Side-chain choices in a minibinder for a bacterial acetyltransferase

A tryptophan, its broad indole ring carried on a strand, is the most distinctive residue of the site considered here. Around it lie other aromatic rings, small aliphatic side chains and charges of both signs. The site belongs to the bacterial [ribosomal protein bS18]-alanine N-acetyltransferase, and the binder is a helical miniprotein of 94 residues.

The target sequence is: MLPEHLDEVLKIEEVSFPSPWKKQTYLNELLFNNFAHYFVCMLKGSVIGYMGMWIVIDEGHITTIAVAPEYRGKRIAEKMLNFAADYAKKWGAVKLVLEVRVSNLSAQKLYRRMGFKNIGIRKEYYSDSREDAIVMLKPIGNIDEEN

The starting binder sequence is: PLDEAERRLDEFEAKARREIKDPKARAIILEMIRLMKKIAKAMKSGKASRREIYELIKEAARYMLRKGLRGSVKLPYSAQFFAYHLLAMLTDAL

Computed backbone of the complex, before any changes:
């Protein structure tokens, strides 16, 4: 993800999240956060999806993931999650972690299909809605030969 | 280099208490500073294992993600950037 992608990213952001991030939030992540890694999924020169994560020590934490509405249901989020796992593994991560709204059943089903497991709940995590978050974890390291 | 990080954390705390007027934003920044001071103290003691220090770094990063990036309370941009910088500086010192 580069600053030149942000106009297209923000169009998807506005229709994807109840509390969309602002351009300055993305710029701060891209320019000033050494833990942050952000990606775009491109089709014919257009942004059709994006994701980001922080990689800290041995842990990748997914910060955002979205697909343009016209491209949903085409396994684009699945492809981005597979890319994230491979990328984070190359950076030394052994797990991916995320939070998801308890009300977002479709995302939870996707994450379970992708190998994420529920490991806990954060009460009132989404301060705007006071909704709880499910914390989910996916192991991405092979521990047999690396230990 | 660890002494430098501790000195900068003390200066950051003093500046945050003086300049951040929103008490919710100030409390969040001060908690980030407290978590980073906990890392620095563990490193300086010589008694904490590398694994224990890694867990403290991850704890600080998770808090910054939860309350900074994904939080509903708007934090001053300069304070967020400085917190990220100091955590990275502590991580590199390990």
């Amino acid at each position: 993800m580069l600053p030149e992608h942000l106009d297209e990213v923000l169009k998807i952001e506005e229709v994807s999240f109840p509390s969309p991030w602002k351009k300055q939030t993305y710029l701060n992540e891209l320019l000033f956060n050494n833990f942050a890694h952000y990606f775009v999924c491109m089709l014919k020169g257009s942004v059709i999806g994006y994701m980001g994560m922080w990689i800290v020590i041995d842990e990748g934490h997914i910060t955002t993931i979205a697909v343009a509405p016209e491209y949903r249901g085409k396994r684009i989020a699945e492809k981005m999650l597979n890319f994230a796992a491979d990328y984070a593994k190359k950076w030394g991560a052994v797990k991916l972690v995320l939070e998801v709204r308890v009300s977002n059943l479709s995302a939870q089903k996707l994450y379970r299909r992708m190998g994420f497991k529920n490991i806990g709940i954060r009460k009132e995590y989404y301060s705007d809605s006071r909704e709880d978050a499910i914390v989910m974890l996916k192991p991405i390291g092979n521990i047999d030969e690396e230990n | 280099p660890l002494d430098e990080a501790e000195r900068r954390l003390d200066e950051f705390e003093a500046k945050a208490r003086r300049e951040i007027k929103d008490p919710k934003a100030r409390a969040i920044i001060l908690e980030m500073i407290r978590l980073m001071k906990k890392i620095a103290k563990a490193m300086k003691s010589g008694k904490a294992s590398r694994r224990e220090i890694y867990e403290l770094i991850k704890e600080a990063a998770r808090y910054m993600l939860r309350k900074g990036l994904r939080g509903s309370v708007k934090l001053p941009y300069s304070a967020q950037f400085f917190a990220y910088h100091l955590l990275a500086m502590l991580t590199d010192a390990l």

All structures and effects on binding described here come from computational prediction, not laboratory measurement.

The starting binder meets the target mainly through helices 3 and 4. From helix 3, M64, L65 and L69 gather around the tryptophan, target W54, while binder K58 and R62 form salt bridges with target D58 and E59. Helix 4 lies along target N28, F32, N33 and F35. Each candidate is made from the reference, the best design so far, and is compared with it. The starting binder is the first reference.

The first candidate combines L69N and Y77W, and its predicted affinity declines from that of the reference. Binder L69, on helix 3, nestles among target W21, E29, W54 and T63. Asparagine stays near W21, touches target T25 and hydrogen-bonds to E29, but gives up W54 and T63. On helix 4, the new tryptophan meets target N28 and F32 just as tyrosine does. The lost nonpolar contact at position 69 is a plausible cause, although the two edits cannot be separated.

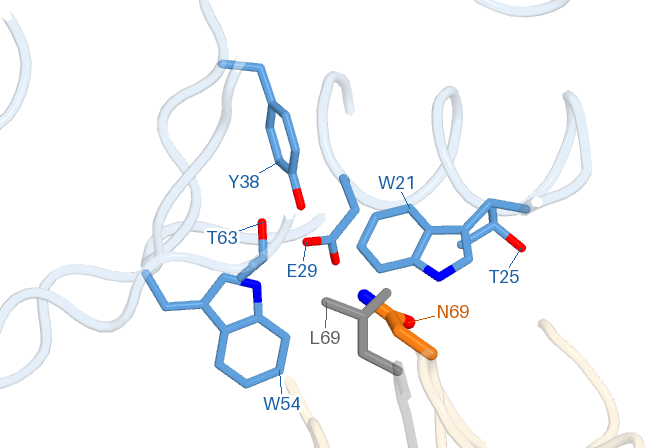
L69N, with the old side chain in gray, the new one in orange and target residues, including W21, E29 and W54, in blue. Only one of the repeated predictions is pictured each time, with dashes for its possible hydrogen bonds; the discussion ignores those that don't recur across predictions.

The L69Q candidate is predicted to bind far worse and is dropped. Glutamine hydrogen-bonds to target E29 and still touches W54, but no longer meets W21 or T63. Because this edit stands alone, it suggests that a hydrogen bond is poor compensation for the fit of leucine between the target's tryptophans. An amide must shed bound water to enter such a place, a cost that leucine largely avoids.

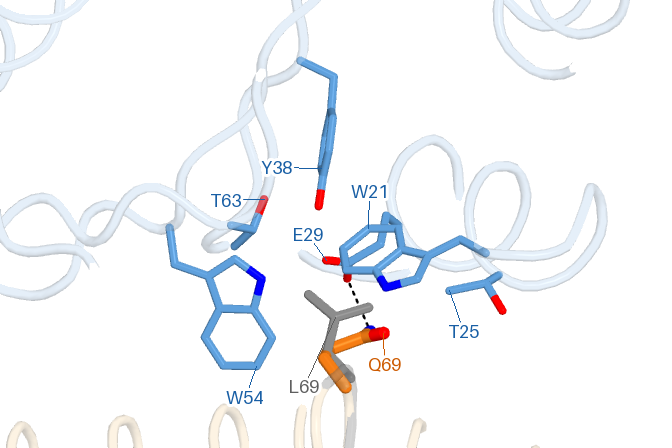
L69Q among target W21, E29, W54 and T63.

According to the prediction, the R70N candidate binds about as well as the reference, which stays in place. Binder R70, at the end of helix 3, donates a hydrogen bond to the backbone of target T63, whereas asparagine bonds to target Y125. In this setting, one polar contact appears to stand in for the other.

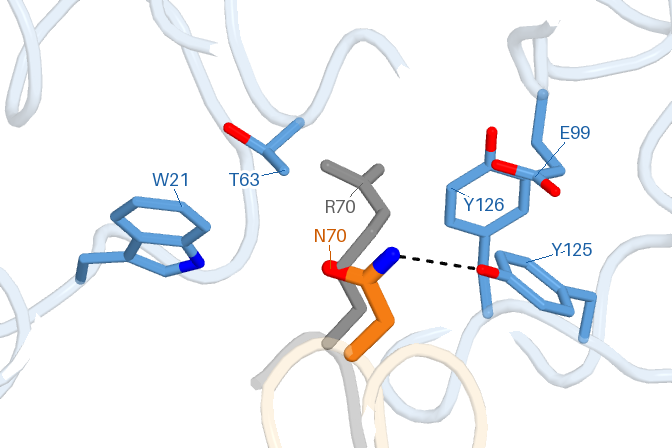
R70N beside target T63, E99 and Y125.

Together, L65N and L69M weaken predicted binding. Binder L65, on helix 3, rests against target W54, H61 and T63, and asparagine retains only W54. Methionine keeps all the neighbors of L69, while binder R70 leaves the target's T63 backbone for E13, F17 and S19. Poorer packing at position 65 may explain the decline, but the methionine and the displaced arginine could also contribute.

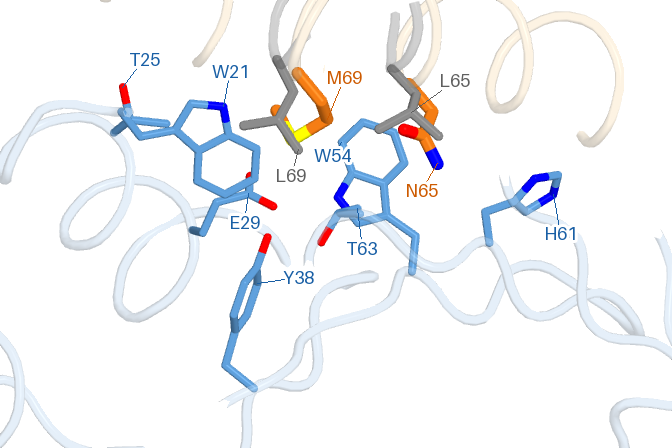
L65N and L69M with target W21, E29, W54, H61 and T63.

Pairing I57N with L65Y leads to a large loss of predicted affinity. In the reference, binder I57 on helix 3 touches a target loop residue that is also I57. The candidate cannot be placed reliably on the target, so there are no new contacts to interpret. A polar amide may be a poor partner for the target isoleucine, and tyrosine may be too bulky for the space that L65 fills.

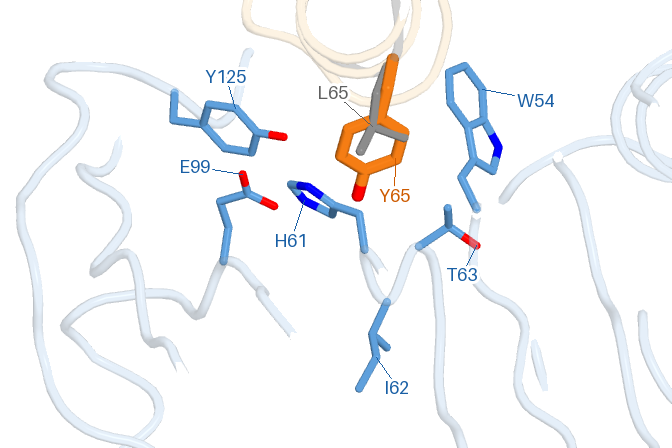
L65Y near target W54, H61 and T63.

For R66P, predicted affinity falls far below that of the reference. Binder R66 lies against target Y125 and close to the like charge of target R122. Proline removes that repulsion and touches both residues, but it lacks the backbone amide hydrogen that a helix needs. Distortion of helix 3 is a reasonable inference, since binder M64 also loses target W54 and binder R70 loses its bond to target T63.

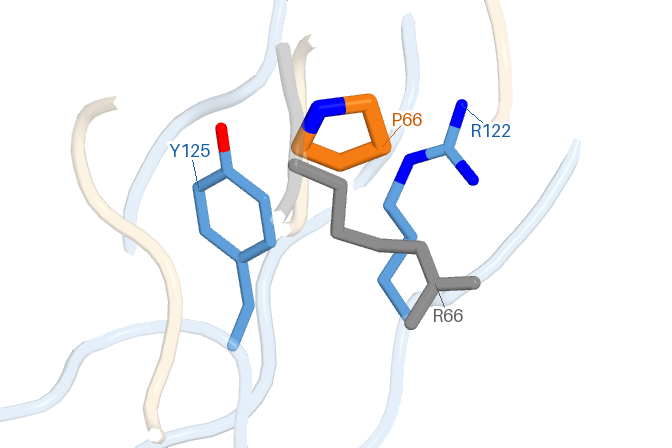
R66P beside target R122 and Y125.

The candidate with A61E and R70L is expected to bind far worse and is set aside. In the reference, the small binder A61 on helix 3 sits against target V56, and binder R70 bonds to the target backbone. Glutamate would bring bulk and charge to a nonpolar contact, and a leucine side chain cannot form hydrogen bonds. No dependable complex emerges, so both explanations remain conjecture.

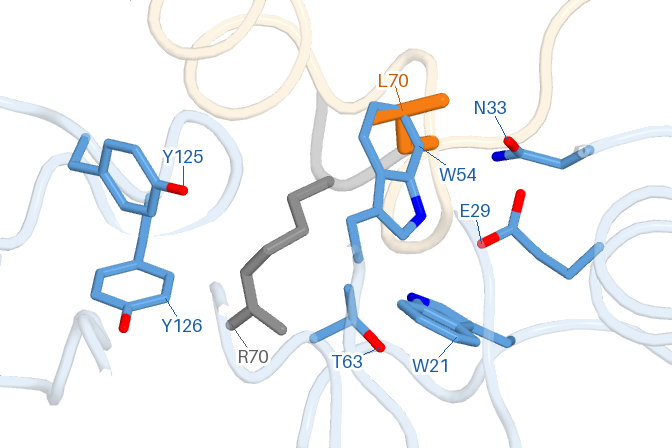
R70L, with the candidate laid onto the earlier design's pose, near target W21, T63 and Y125.

With R62L and L65D, the prediction is for much weaker binding than the reference, and the binder's placement is again uncertain. The first edit removes the helix 3 arginine that pairs with target E59. The second puts a carboxylate where leucine covers target W54, H61 and T63. Either a lost salt bridge or a buried charge could be costly, and this candidate does not distinguish them.

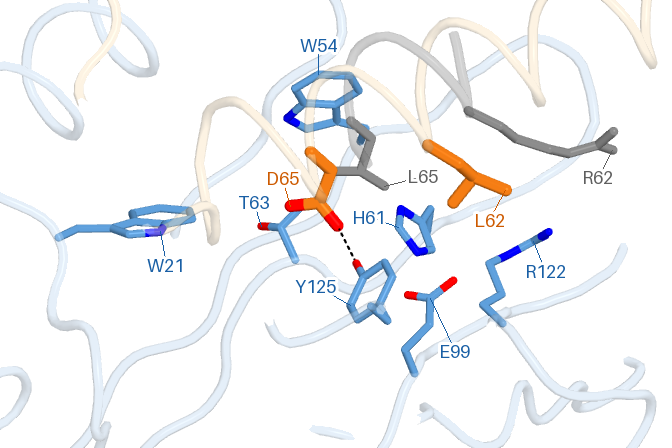
R62L and L65D with target W54, H61, T63 and E99.

R66D improves predicted binding, and this candidate becomes the reference. Where arginine faces target R122 with a like charge, aspartate forms a salt bridge. It also keeps the contact with target Y125 and adds a hydrogen bond to it, as does binder R70. Turning repulsion into attraction probably helps, apparently enough to outweigh the aspartate's closeness to target E99.

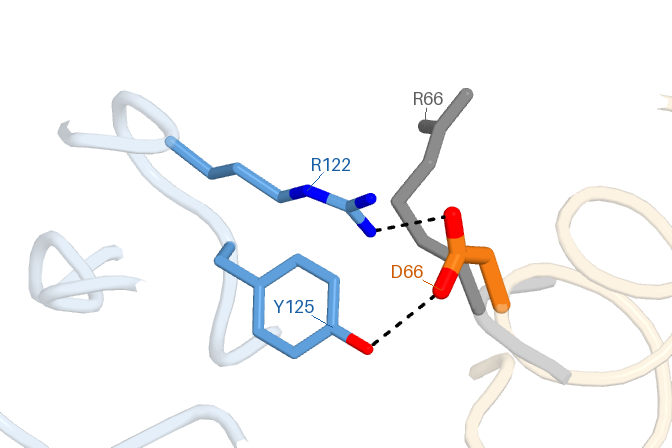
R66D beside target R122 and Y125.

Adding I57M and L65A to the new reference gives a large predicted loss of affinity. Methionine still touches target I57, although binder K58 loses its contact with that residue. Alanine at position 65 reaches target W54 but falls short of H61. Both edits alter nonpolar packing along helix 3, and this result alone cannot divide the cost between them.

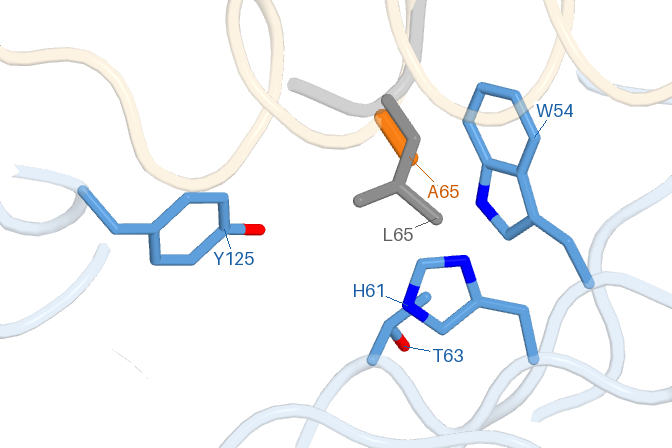
L65A, from the candidate that also carries I57M, near target W54, H61 and T63.

With L65A alone, predicted affinity declines from that of the reference. Alanine again keeps target W54 and loses H61, and a new contact between binder A61 and W54 does not make up the difference. A methyl group seems too small for this position. The decline is milder than with both edits, which suggests that I57M carries a cost of its own, at least alongside L65A.

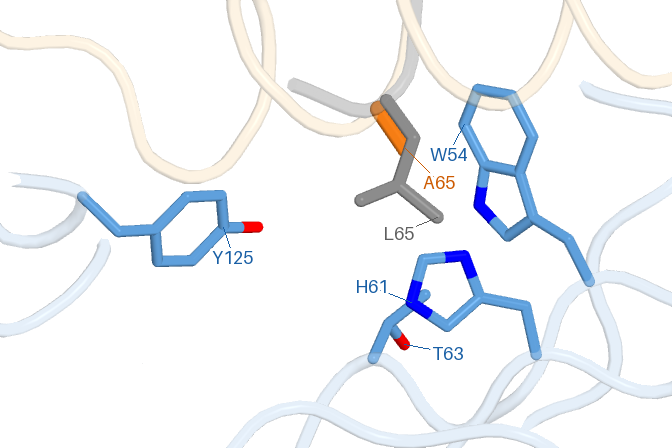
L65A near target W54, H61, T63 and Y125.

The R70F candidate is modelled as a far weaker binder and is not kept. In the present reference, binder R70 hydrogen-bonds to the backbone of target I62 and T63 and to Y125, and forms a salt bridge with target E99. Phenylalanine can do none of this. It settles against target W21, W54 and T63, the binder shifts, and binder D66 loses its hydrogen bond to target Y125. Aromatic packing appears to be no substitute for the polar network.

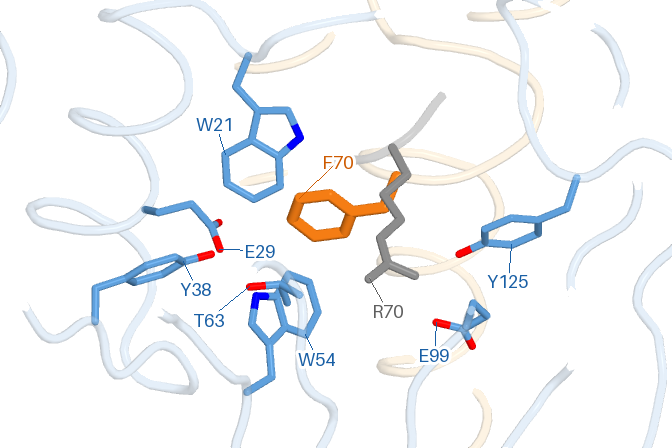
R70F among target W21, W54, T63, E99 and Y125.

According to the prediction, the candidate with R51H and R70H binds worse than the reference. Binder position 51, on helix 3, makes no lasting target contact with either side chain. Histidine at 70 still touches target T63 and Y125 and bonds to the T63 backbone, but loses the E99 salt bridge and the hydrogen bonds to I62 and Y125. That thinner network is the likelier cause, though an indirect effect of R51H is possible. The neutral result for R70N comes from an earlier reference, in which the arginine is less extensively engaged.

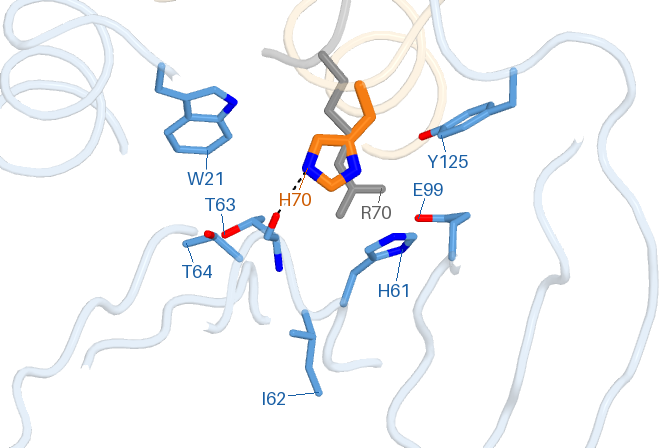
R70H beside target I62, T63, E99 and Y125.

Together, L65I and D66H strengthen predicted binding, and both pass into the reference. Isoleucine keeps target W54 and H61 and adds T63, while binder A61 gains contact with W54. Histidine gives up the salt bridge to target R122, but lies against Y125, bonds to its backbone and removes the negative charge near target E99. The gain may come from either edit or both. Like aspartate, a mostly neutral histidine avoids the original repulsion from R122 without the backbone strain of proline.

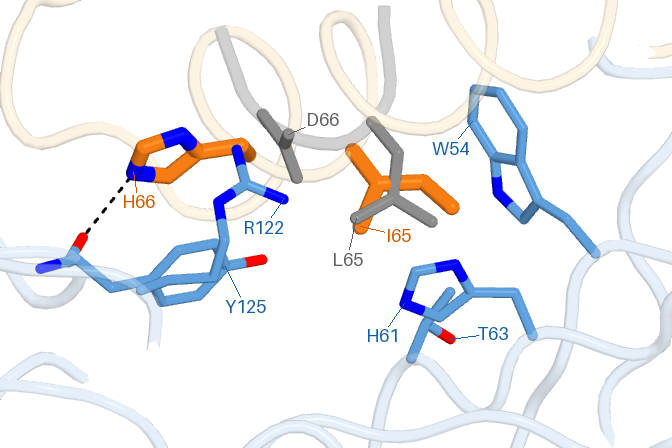
L65I and D66H with target W54, H61, T63, R122 and Y125.

Combining Y54K with F81A yields a gain in predicted affinity, and this candidate becomes the reference. On helix 3, lysine touches target I57 as tyrosine does, and on helix 4, alanine touches target F32 as phenylalanine does. These unchanged partners do not explain the gain. Nearby, binder Y77 acquires a backbone hydrogen bond to target N28, and binder Y84 a hydrogen bond to target E29. The smaller residue at 81 might let helix 4 settle more closely, but neither edit is tested alone.

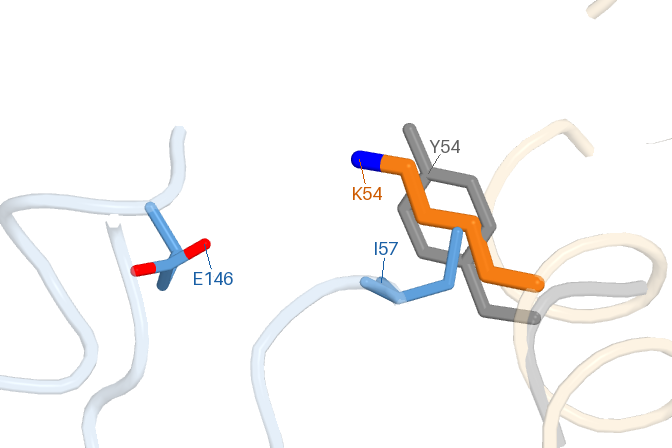
Y54K near target I57 and E146.

This last reference is the best design of the series. It differs from the start by Y54K, L65I, R66H and F81A, has a confidently modelled interface, and is predicted to bind far better than the starting binder.

Its sequence is: PLDEAERRLDEFEAKARREIKDPKARAIILEMIRLMKKIAKAMKSGKASRREIKELIKEAARYMIHKGLRGSVKLPYSAQAFAYHLLAMLTDAL

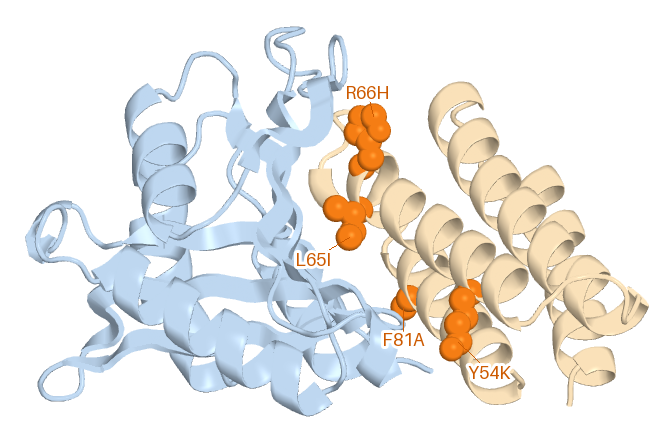
The whole final complex, with the target in pale blue, the binder in pale orange and the side chains that differ from the start as orange spheres.

Against this target, the predictions favor a nonpolar core on helix 3 with polar contacts beside it. Binder position 65 suits a medium-sized aliphatic side chain, isoleucine or leucine, over target W54 and H61. Position 69 suits leucine between target W21 and W54. Position 70 favors a hydrogen-bond donor, and in the best design arginine reaches target E99, Y125 and the backbone of I62 and T63. At position 66, aspartate or histidine can bond to target Y125 without repelling R122.

Around this core, the favored design keeps binder I57 against target I57, a small A61 against target V56, and binder K58 and R62 paired with target D58 and E59. Helix 4 covers the target from N28 to F35, and neither binder position 54 nor 81 needs an aromatic ring. The predictions argue most directly against alanine at 65, proline at 66, glutamine at 69 and phenylalanine at 70, each tested alone. Paired edits give more tentative grounds for avoiding polar, charged or bulky side chains at 65, replacements for isoleucine at 57, a charge at 61 and the loss of arginine at 62.